Designing a nanobody against a Eubacteriales methyltransferase

The target is a methyltransferase from Eubacteriales, or possibly one domain of it. Its sequence is: MNKLTIEIYLPAVLQRFDVQVPADMKLSQITQLVSEALAQLSGSLYSADTFPILCDQKSGEILNINMTAWDLGLRNGSRLMLI

The binder is a nanobody that starts as: QVQLVESGGGLVQAGDSLRLSCAASGRTSGIAVYAWFRQAPGKEREFVAAISRSGDRSYYADSVRGRFTISKDNAKNTVNLRMNSLKSEDTAIYYCAALVAGPTRNRHRGKLTLYWGQGTQVTVSS

The predicted pose of the binder on its target:
Amino acid sequence: MNKLTIEIYLPAVLQRFDVQVPADMKLSQITQLVSEALAQLSGSLYSADTFPILCDQKSGEILNINMTAWDLGLRNGSRLMLI
Amino acid sequence: QVQLVESGGGLVQAGDSLRLSCAASGRTSGIAVYAWFRQAPGKEREFVAAISRSGDRSYYADSVRGRFTISKDNAKNTVNLRMNSLKSEDTAIYYCAALVAGPTRNRHRGKLTLYWGQGTQVTVSS
Repeated sequence: MNKLTIEIYLPAVLQRFDVQVPADMKLSQITQLVSEALAQLSGSLYSADTFPILCDQKSGEILNINMTAWDLGLRNGSRLMLI
Repeated sequence: QVQLVESGGGLVQAGDSLRLSCAASGRTSGIAVYAWFRQAPGKEREFVAAISRSGDRSYYADSVRGRFTISKDNAKNTVNLRMNSLKSEDTAIYYCAALVAGPTRNRHRGKLTLYWGQGTQVTVSS
């Protein structure tokens, strides 16, 4: 299965993460697993207790969580932001 | 660099309980989240449960909440999925997964990779 490497900017800690996930993974699953992982890595500076939202980094558009990464048009190097 | 091996699958009757285990090896210090997924024949792989590396946070899909429990045994370096009140709909291959932080030369740029086990079959007969 094709994999995508996407960049996720986490403004809470001013860090970018290159995240490799299957292209056919739903955004809801990506959002949940990545937000928990980043909470664990950030030493409590970021919390996954709220409803995390992935959006396009440039436009701010909130992405449909029920679509796969590929169907949303995400490709290698896509830049997203996690709030 | 991380290897995940599932065990504990089998054939059970509806209403039974079953316990799956996942042993992690390799560079396990980078694991931030453990998860279980499942895939029934002809269906997409779906999320089941996840637990933080500290063990203090866990999350479940709606279809299994209240019946399944994810836990860690840090002494044995294993993650477990206790499945109670099994239904025929729970029949699937169950995969252990881990989201792992990779090495980086830049403190402001991290890397996360999702690793998968080979899966263990759970069959629930009515």

The site combines a target strand (Q15 to P22), a helix face (Q29 to L41) and nearby loops. Numbering runs sequentially along each chain and follows no antibody scheme. Substitutions are always the binder's, and target residues are marked as such.

Nothing here is measured in a laboratory: structures and outcomes alike are computed predictions. Each round modifies the best design so far, the incumbent, and its substitutions are dropped unless they improve on it.

What happens with S52D/L99I? The modelled interaction gets much weaker, and no reliable pose emerges. S52 in CDR2 sits against target E36 and Q40, while L99 in CDR3 covers target L33, V34 and A37. Repulsion between acids or a poorly fitting isoleucine could be responsible.

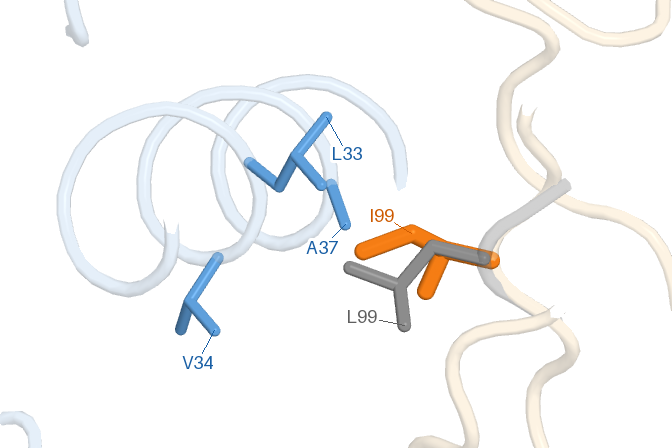
L99I beside target L33, V34 and A37, with the old side chain gray, the new one orange and target residues blue. The close-ups each come from a single predicted structure, whose polar contacts are dashed; the text counts only contacts that most of the models share.

How does S52E/R57N fare? It is predicted to be severely damaging, leaving the binder's placement uncertain. R57 forms salt bridges with target E36 and D49, so removing its charge while adding an acid nearby probably suits this acidic patch badly.

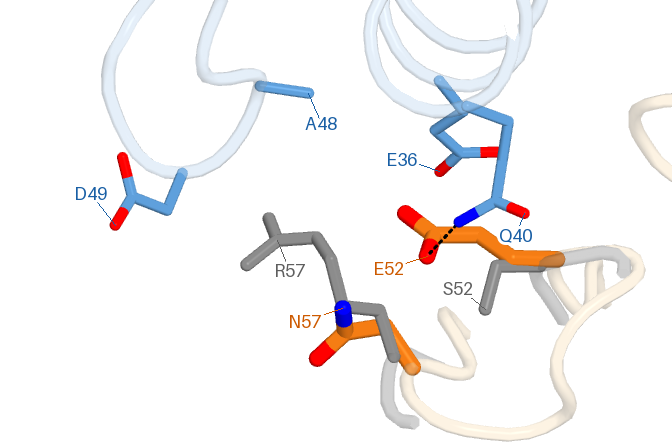
S52E/R57N with target E36, Q40, A48 and D49.

What does V100A/G110P do in CDR3? The modelled interaction gets much stronger, making this the incumbent. Proline keeps glycine's backbone hydrogen bond to target D18, loses the one to target R16, and adds packing against target Q15 and F17. It may also stiffen the loop. Position 100 makes no lasting contact either way, though its contribution cannot be separated out.

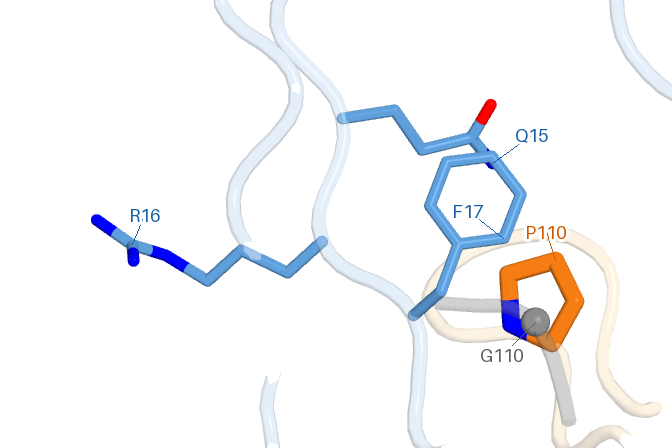
G110P with target Q15, R16 and F17.

What about A101R/R109E? The pair is predicted to destabilize the complex greatly. R109 forms salt bridges with target E7 and D18, whereas glutamate puts a like charge beside both, a likely penalty. At 101, arginine only grazes target L41, which alanine rests against.

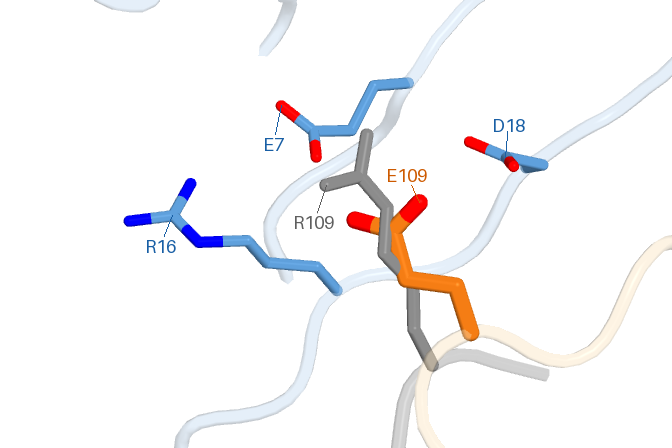
R109E with target E7, R16 and D18.

How does CDR2 take A50G/S52T? The pair is expected to help, and is carried forward. Glycine gives up a faint contact with target L33, and threonine meets target E36 and Q40 as serine does. These contacts do not explain the gain.

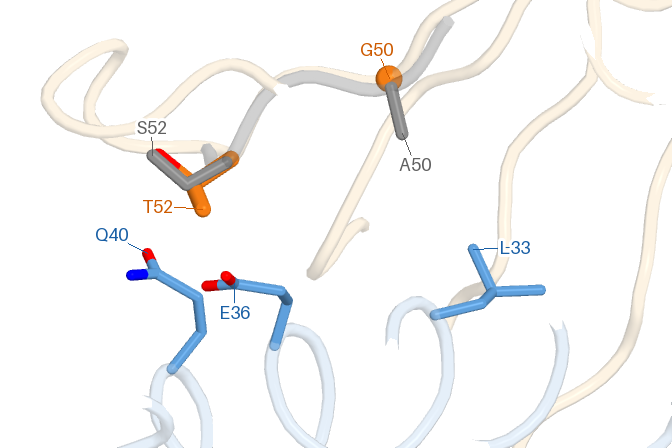
A50G/S52T with target L33, E36 and Q40.

What follows from R57Q/R109N? The modelled interaction gets weaker. Q57 hardly reaches target E36 and D49, while N109 trades salt bridges to target E7 and D18 for hydrogen bonds. Neutral amides seem an incomplete replacement for positive charge.

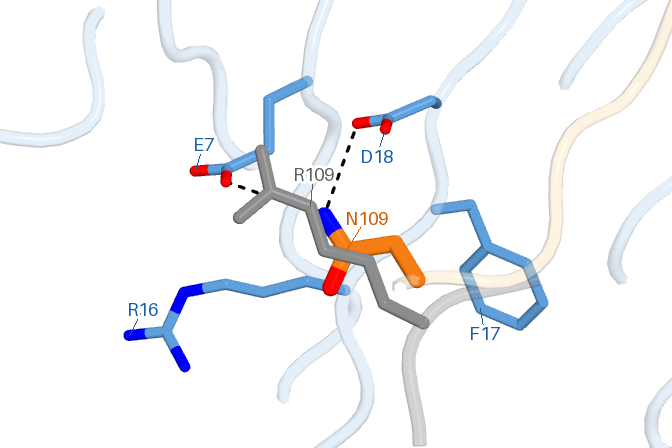
R109N with target E7, R16, F17 and D18.

Where does S54T/R107L/R109Y/L112Y lead? It is expected to hurt badly, and yields no dependable complex. Tyrosine cannot supply R109's salt bridges, and may be too bulky where L112 nestles against target V19, L38 and L41. Any of the four substitutions could contribute.

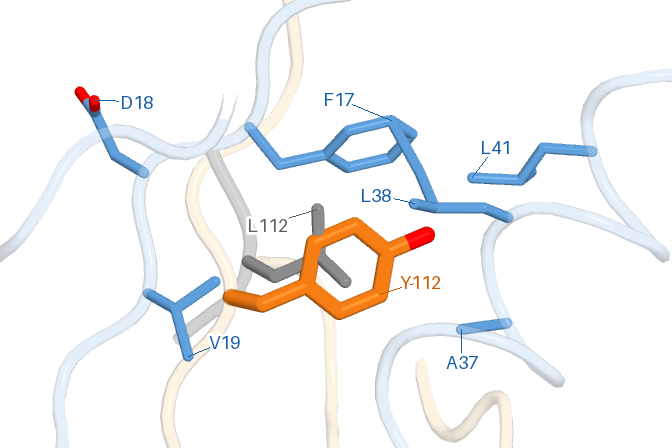
L112Y with target F17, D18, V19, A37, L38 and L41.

And T52I/Y59K? The modelled interaction gets far weaker. K59 gains a salt bridge to target E36 but loses tyrosine's contact with target Q32, and I52 loses threonine's with target Q40. The new charge pair apparently cannot repay the lost packing.

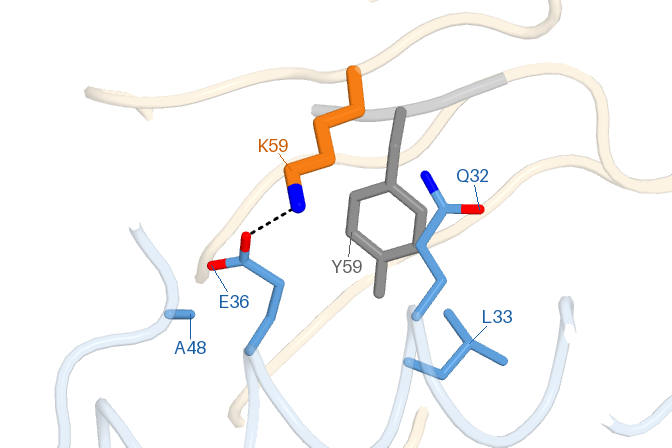
Y59K with target Q32, L33, E36 and A48.

What comes of S54G/R107K/L112E/L114F? The set is predicted to be very damaging, with no trustworthy pose. L112E is a plausible cause, since it sends a charge toward the hydrophobic target residues that leucine covers, but this round does not isolate it.

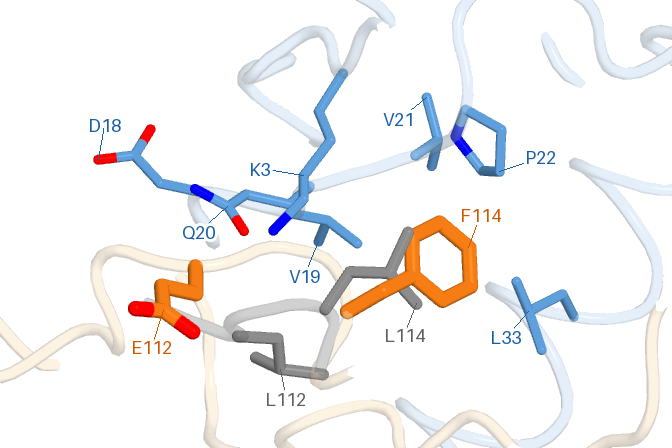
L112E/L114F laid onto the earlier design's pose, with target K3, D18 to P22, and L33.

How does A32P/V33E/R53G/P110S compare? It is expected to hurt. G53 lacks arginine's hydrogen bond to the backbone of target Q40, and S110 lacks proline's contact with target Q15. In CDR1, P32 keeps alanine's partners, while E33 leaves target E36 and hydrogen bonds to the backbone of target A37. The losses seem to outweigh that bond.

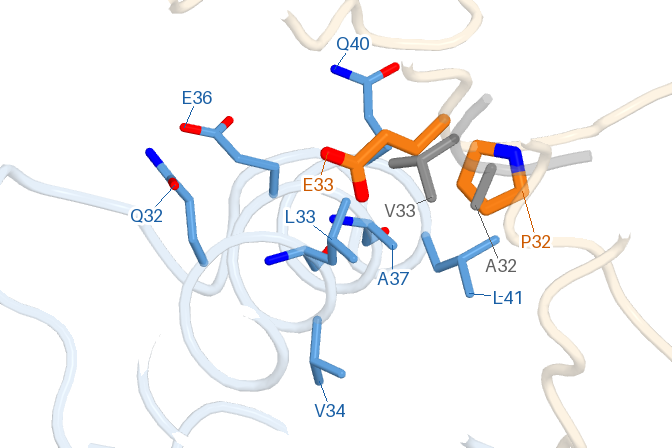
A32P/V33E with target Q32, L33, V34, E36, A37, Q40 and L41.

What is the effect of A32Y/R105S? It is predicted to destabilize the complex markedly. Y32 retains target A37 and L41 and adds target Q40, while position 105 has no stable contact before or after. Packing shifts elsewhere, but the contacts offer no clear explanation.

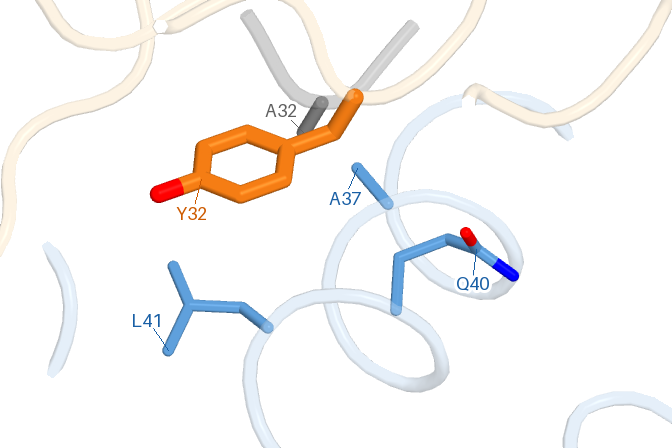
A32Y with target A37, Q40 and L41.

What does T52G/G102V/T113D/L114F bring? It is predicted to be advantageous, and becomes the incumbent. F114 keeps target V21 and P22 and exchanges target K3 and Q20 for target M25 and L33, a hydrophobic patch that plausibly suits its ring. G52 nearly lets go of target E36 and Q40, V102 makes no steady contact, and D113 stays against target Q20. No substitution earns the credit alone.

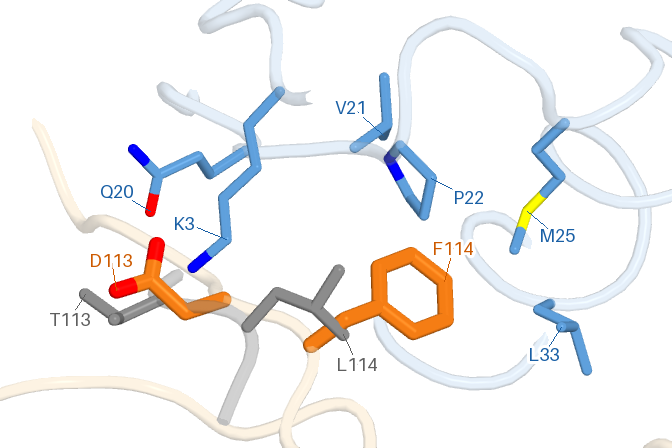
T113D/L114F with target K3, Q20, V21, P22, M25 and L33.

How about A35S/Y59S/L112G/D113H? The modelled interaction gets much weaker and the pose is unresolved. Glycine removes the side chain lying against target F17, V19 and L41, and serine is probably too short to replace Y59 at target Q32 and E36.

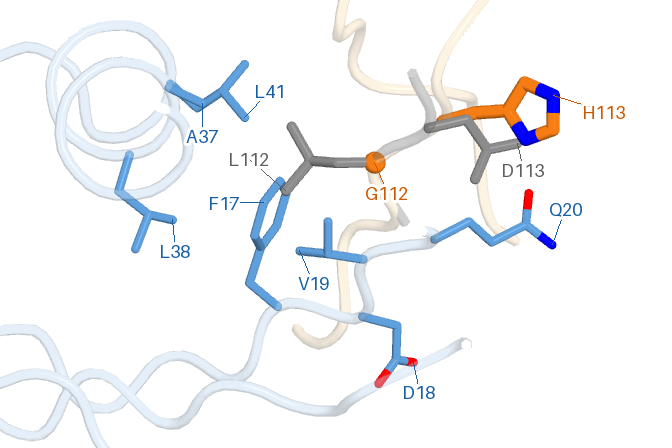
L112G/D113H with target F17 to Q20, A37, L38 and L41.

What results from S54F/Y59M/L99S/L112K? It is expected to hurt greatly, with no credible docking. L99 and L112 cover hydrophobic parts of the target's helix and strand, so polar or charged replacements likely fit poorly. Y59's hydroxyl group also goes.

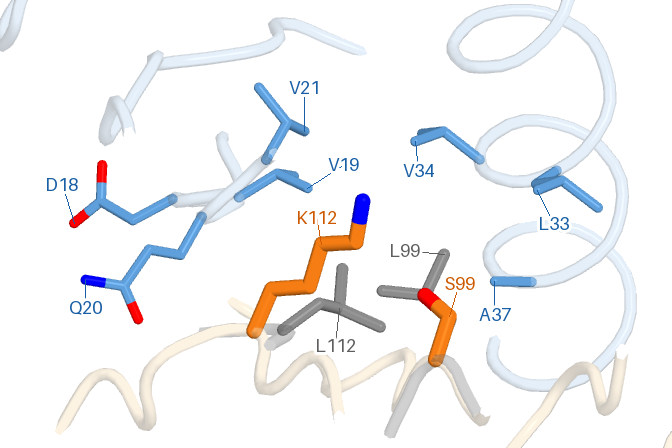
L99S/L112K laid onto the earlier design's pose, with target D18 to V21, L33, V34 and A37.

What does A32L/R105P do? It is predicted to be tolerated, with essentially no change, so the incumbent stays. L32 adds target Q40 to alanine's contacts, while binder A101 and L112 lose target L41, perhaps an even trade. Position 105 still has no steady partner.

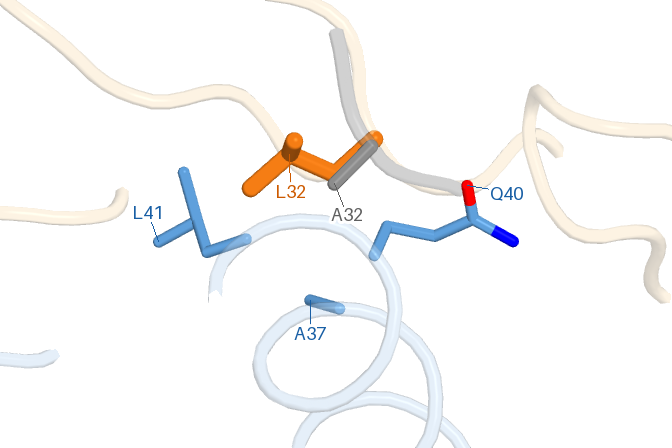
A32L with target A37, Q40 and L41.

How does R53L/Y59R/L112G/F114I turn out? It is predicted to be highly damaging, and the binder cannot be placed reliably. The round removes side chains that hydrogen bond to target Q40 and E36, and trims both hydrophobic residues along the strand, so several losses may add up.

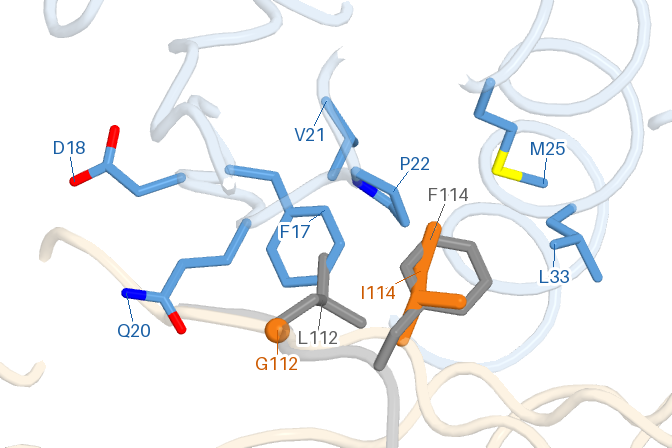
L112G/F114I with target F17, D18, Q20, V21, P22, M25 and L33.

And G55T/H108G? The modelled interaction gets weaker. T55 gains a hydrogen bond to target E36 and touches target Q40, but binder R53 loses its hold on that glutamine. Position 108 also loses its backbone bond to target Q15. The new contacts may come at the expense of better ones.

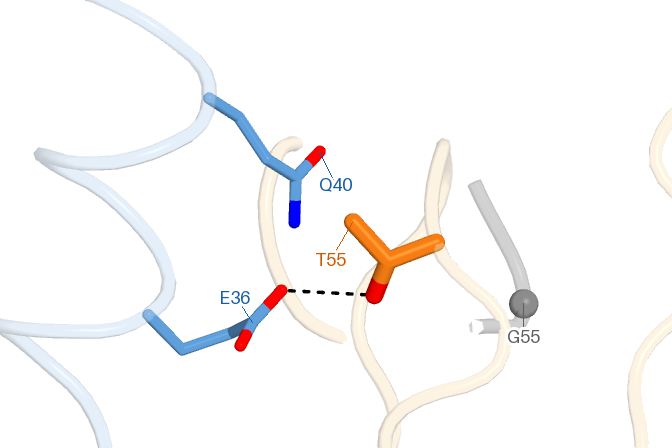
G55T with target E36 and Q40.

What happens with L112A/F114Y? It is predicted to destabilize the complex sharply. A112 keeps the backbone bonds to target D18 and Q20 but loses target F17, V19 and L41, and Y114 no longer engages target M25 and L33. Backbone pairing appears unable to compensate for lost hydrophobic packing.

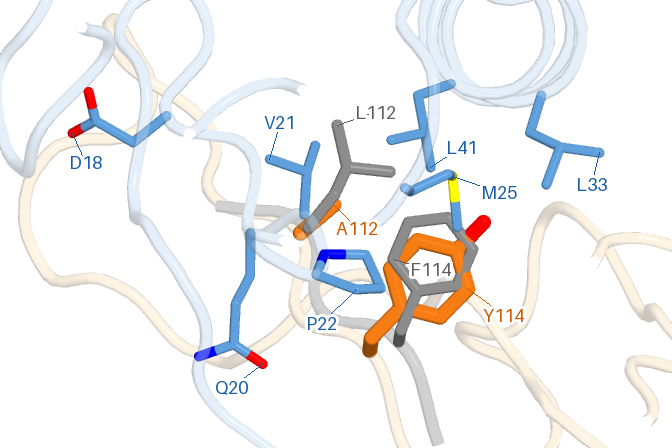
L112A/F114Y with target D18, Q20, V21, P22, M25, L33 and L41.

Where does V33I/S54N/L112G/F114Y lead? The modelled interaction gets far weaker, with no convincing pose. Losing leucine at 112 and adding a hydroxyl at 114 may again spoil the packing, although the helix-facing substitutions at 33 and 54 could matter too.

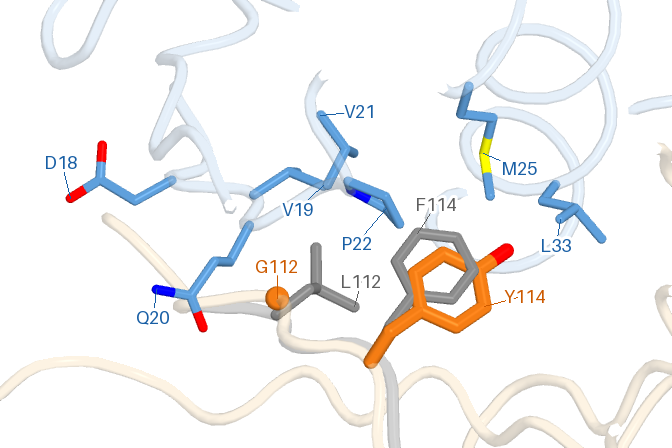
L112G/F114Y with target D18 to P22, M25 and L33.

Which design is best overall? It carries A50G/S52G/V100A/G102V/G110P/T113D/L114F, and its modelled interaction is much stronger than the start's, with a confidently predicted interface. Its sequence is: QVQLVESGGGLVQAGDSLRLSCAASGRTSGIAVYAWFRQAPGKEREFVAGIGRSGDRSYYADSVRGRFTISKDNAKNTVNLRMNSLKSEDTAIYYCAALAAVPTRNRHRPKLDFYWGQGTQVTVSS

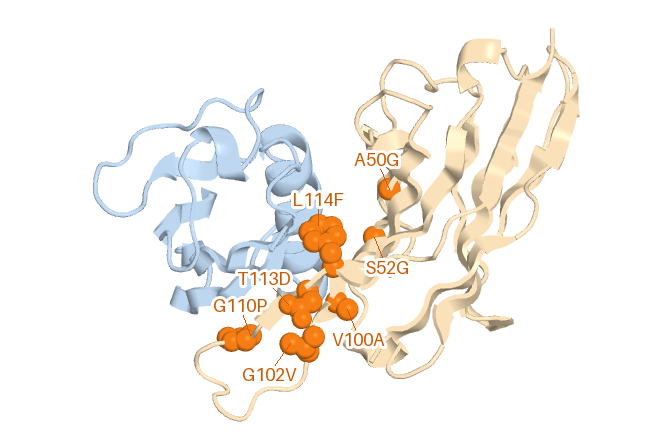
The final complex, with the target pale blue, the binder pale orange and side chains that differ from the start as orange spheres.

What does this target want from a binder? The predictions favor a CDR3 whose backbone pairs with target D18 and Q20, with proline at 110 against target Q15 and F17. They favor hydrophobic side chains around that pairing: L112 on target F17, V19 and L41, F114 on target V21, P22, M25 and L33, and L99 on the helix, supported by framework F37 and F47.

At the polar edges, they favor arginine at 109 for target E7 and D18, at 57 for target E36 and D49, and at 53 for target Q40, with tyrosine at 59 across target Q32 and E36. They disfavor acids facing either acidic patch, and every variant that replaces L112 fares much worse. Because substitutions always come in groups here, each preference at a single position remains an inference.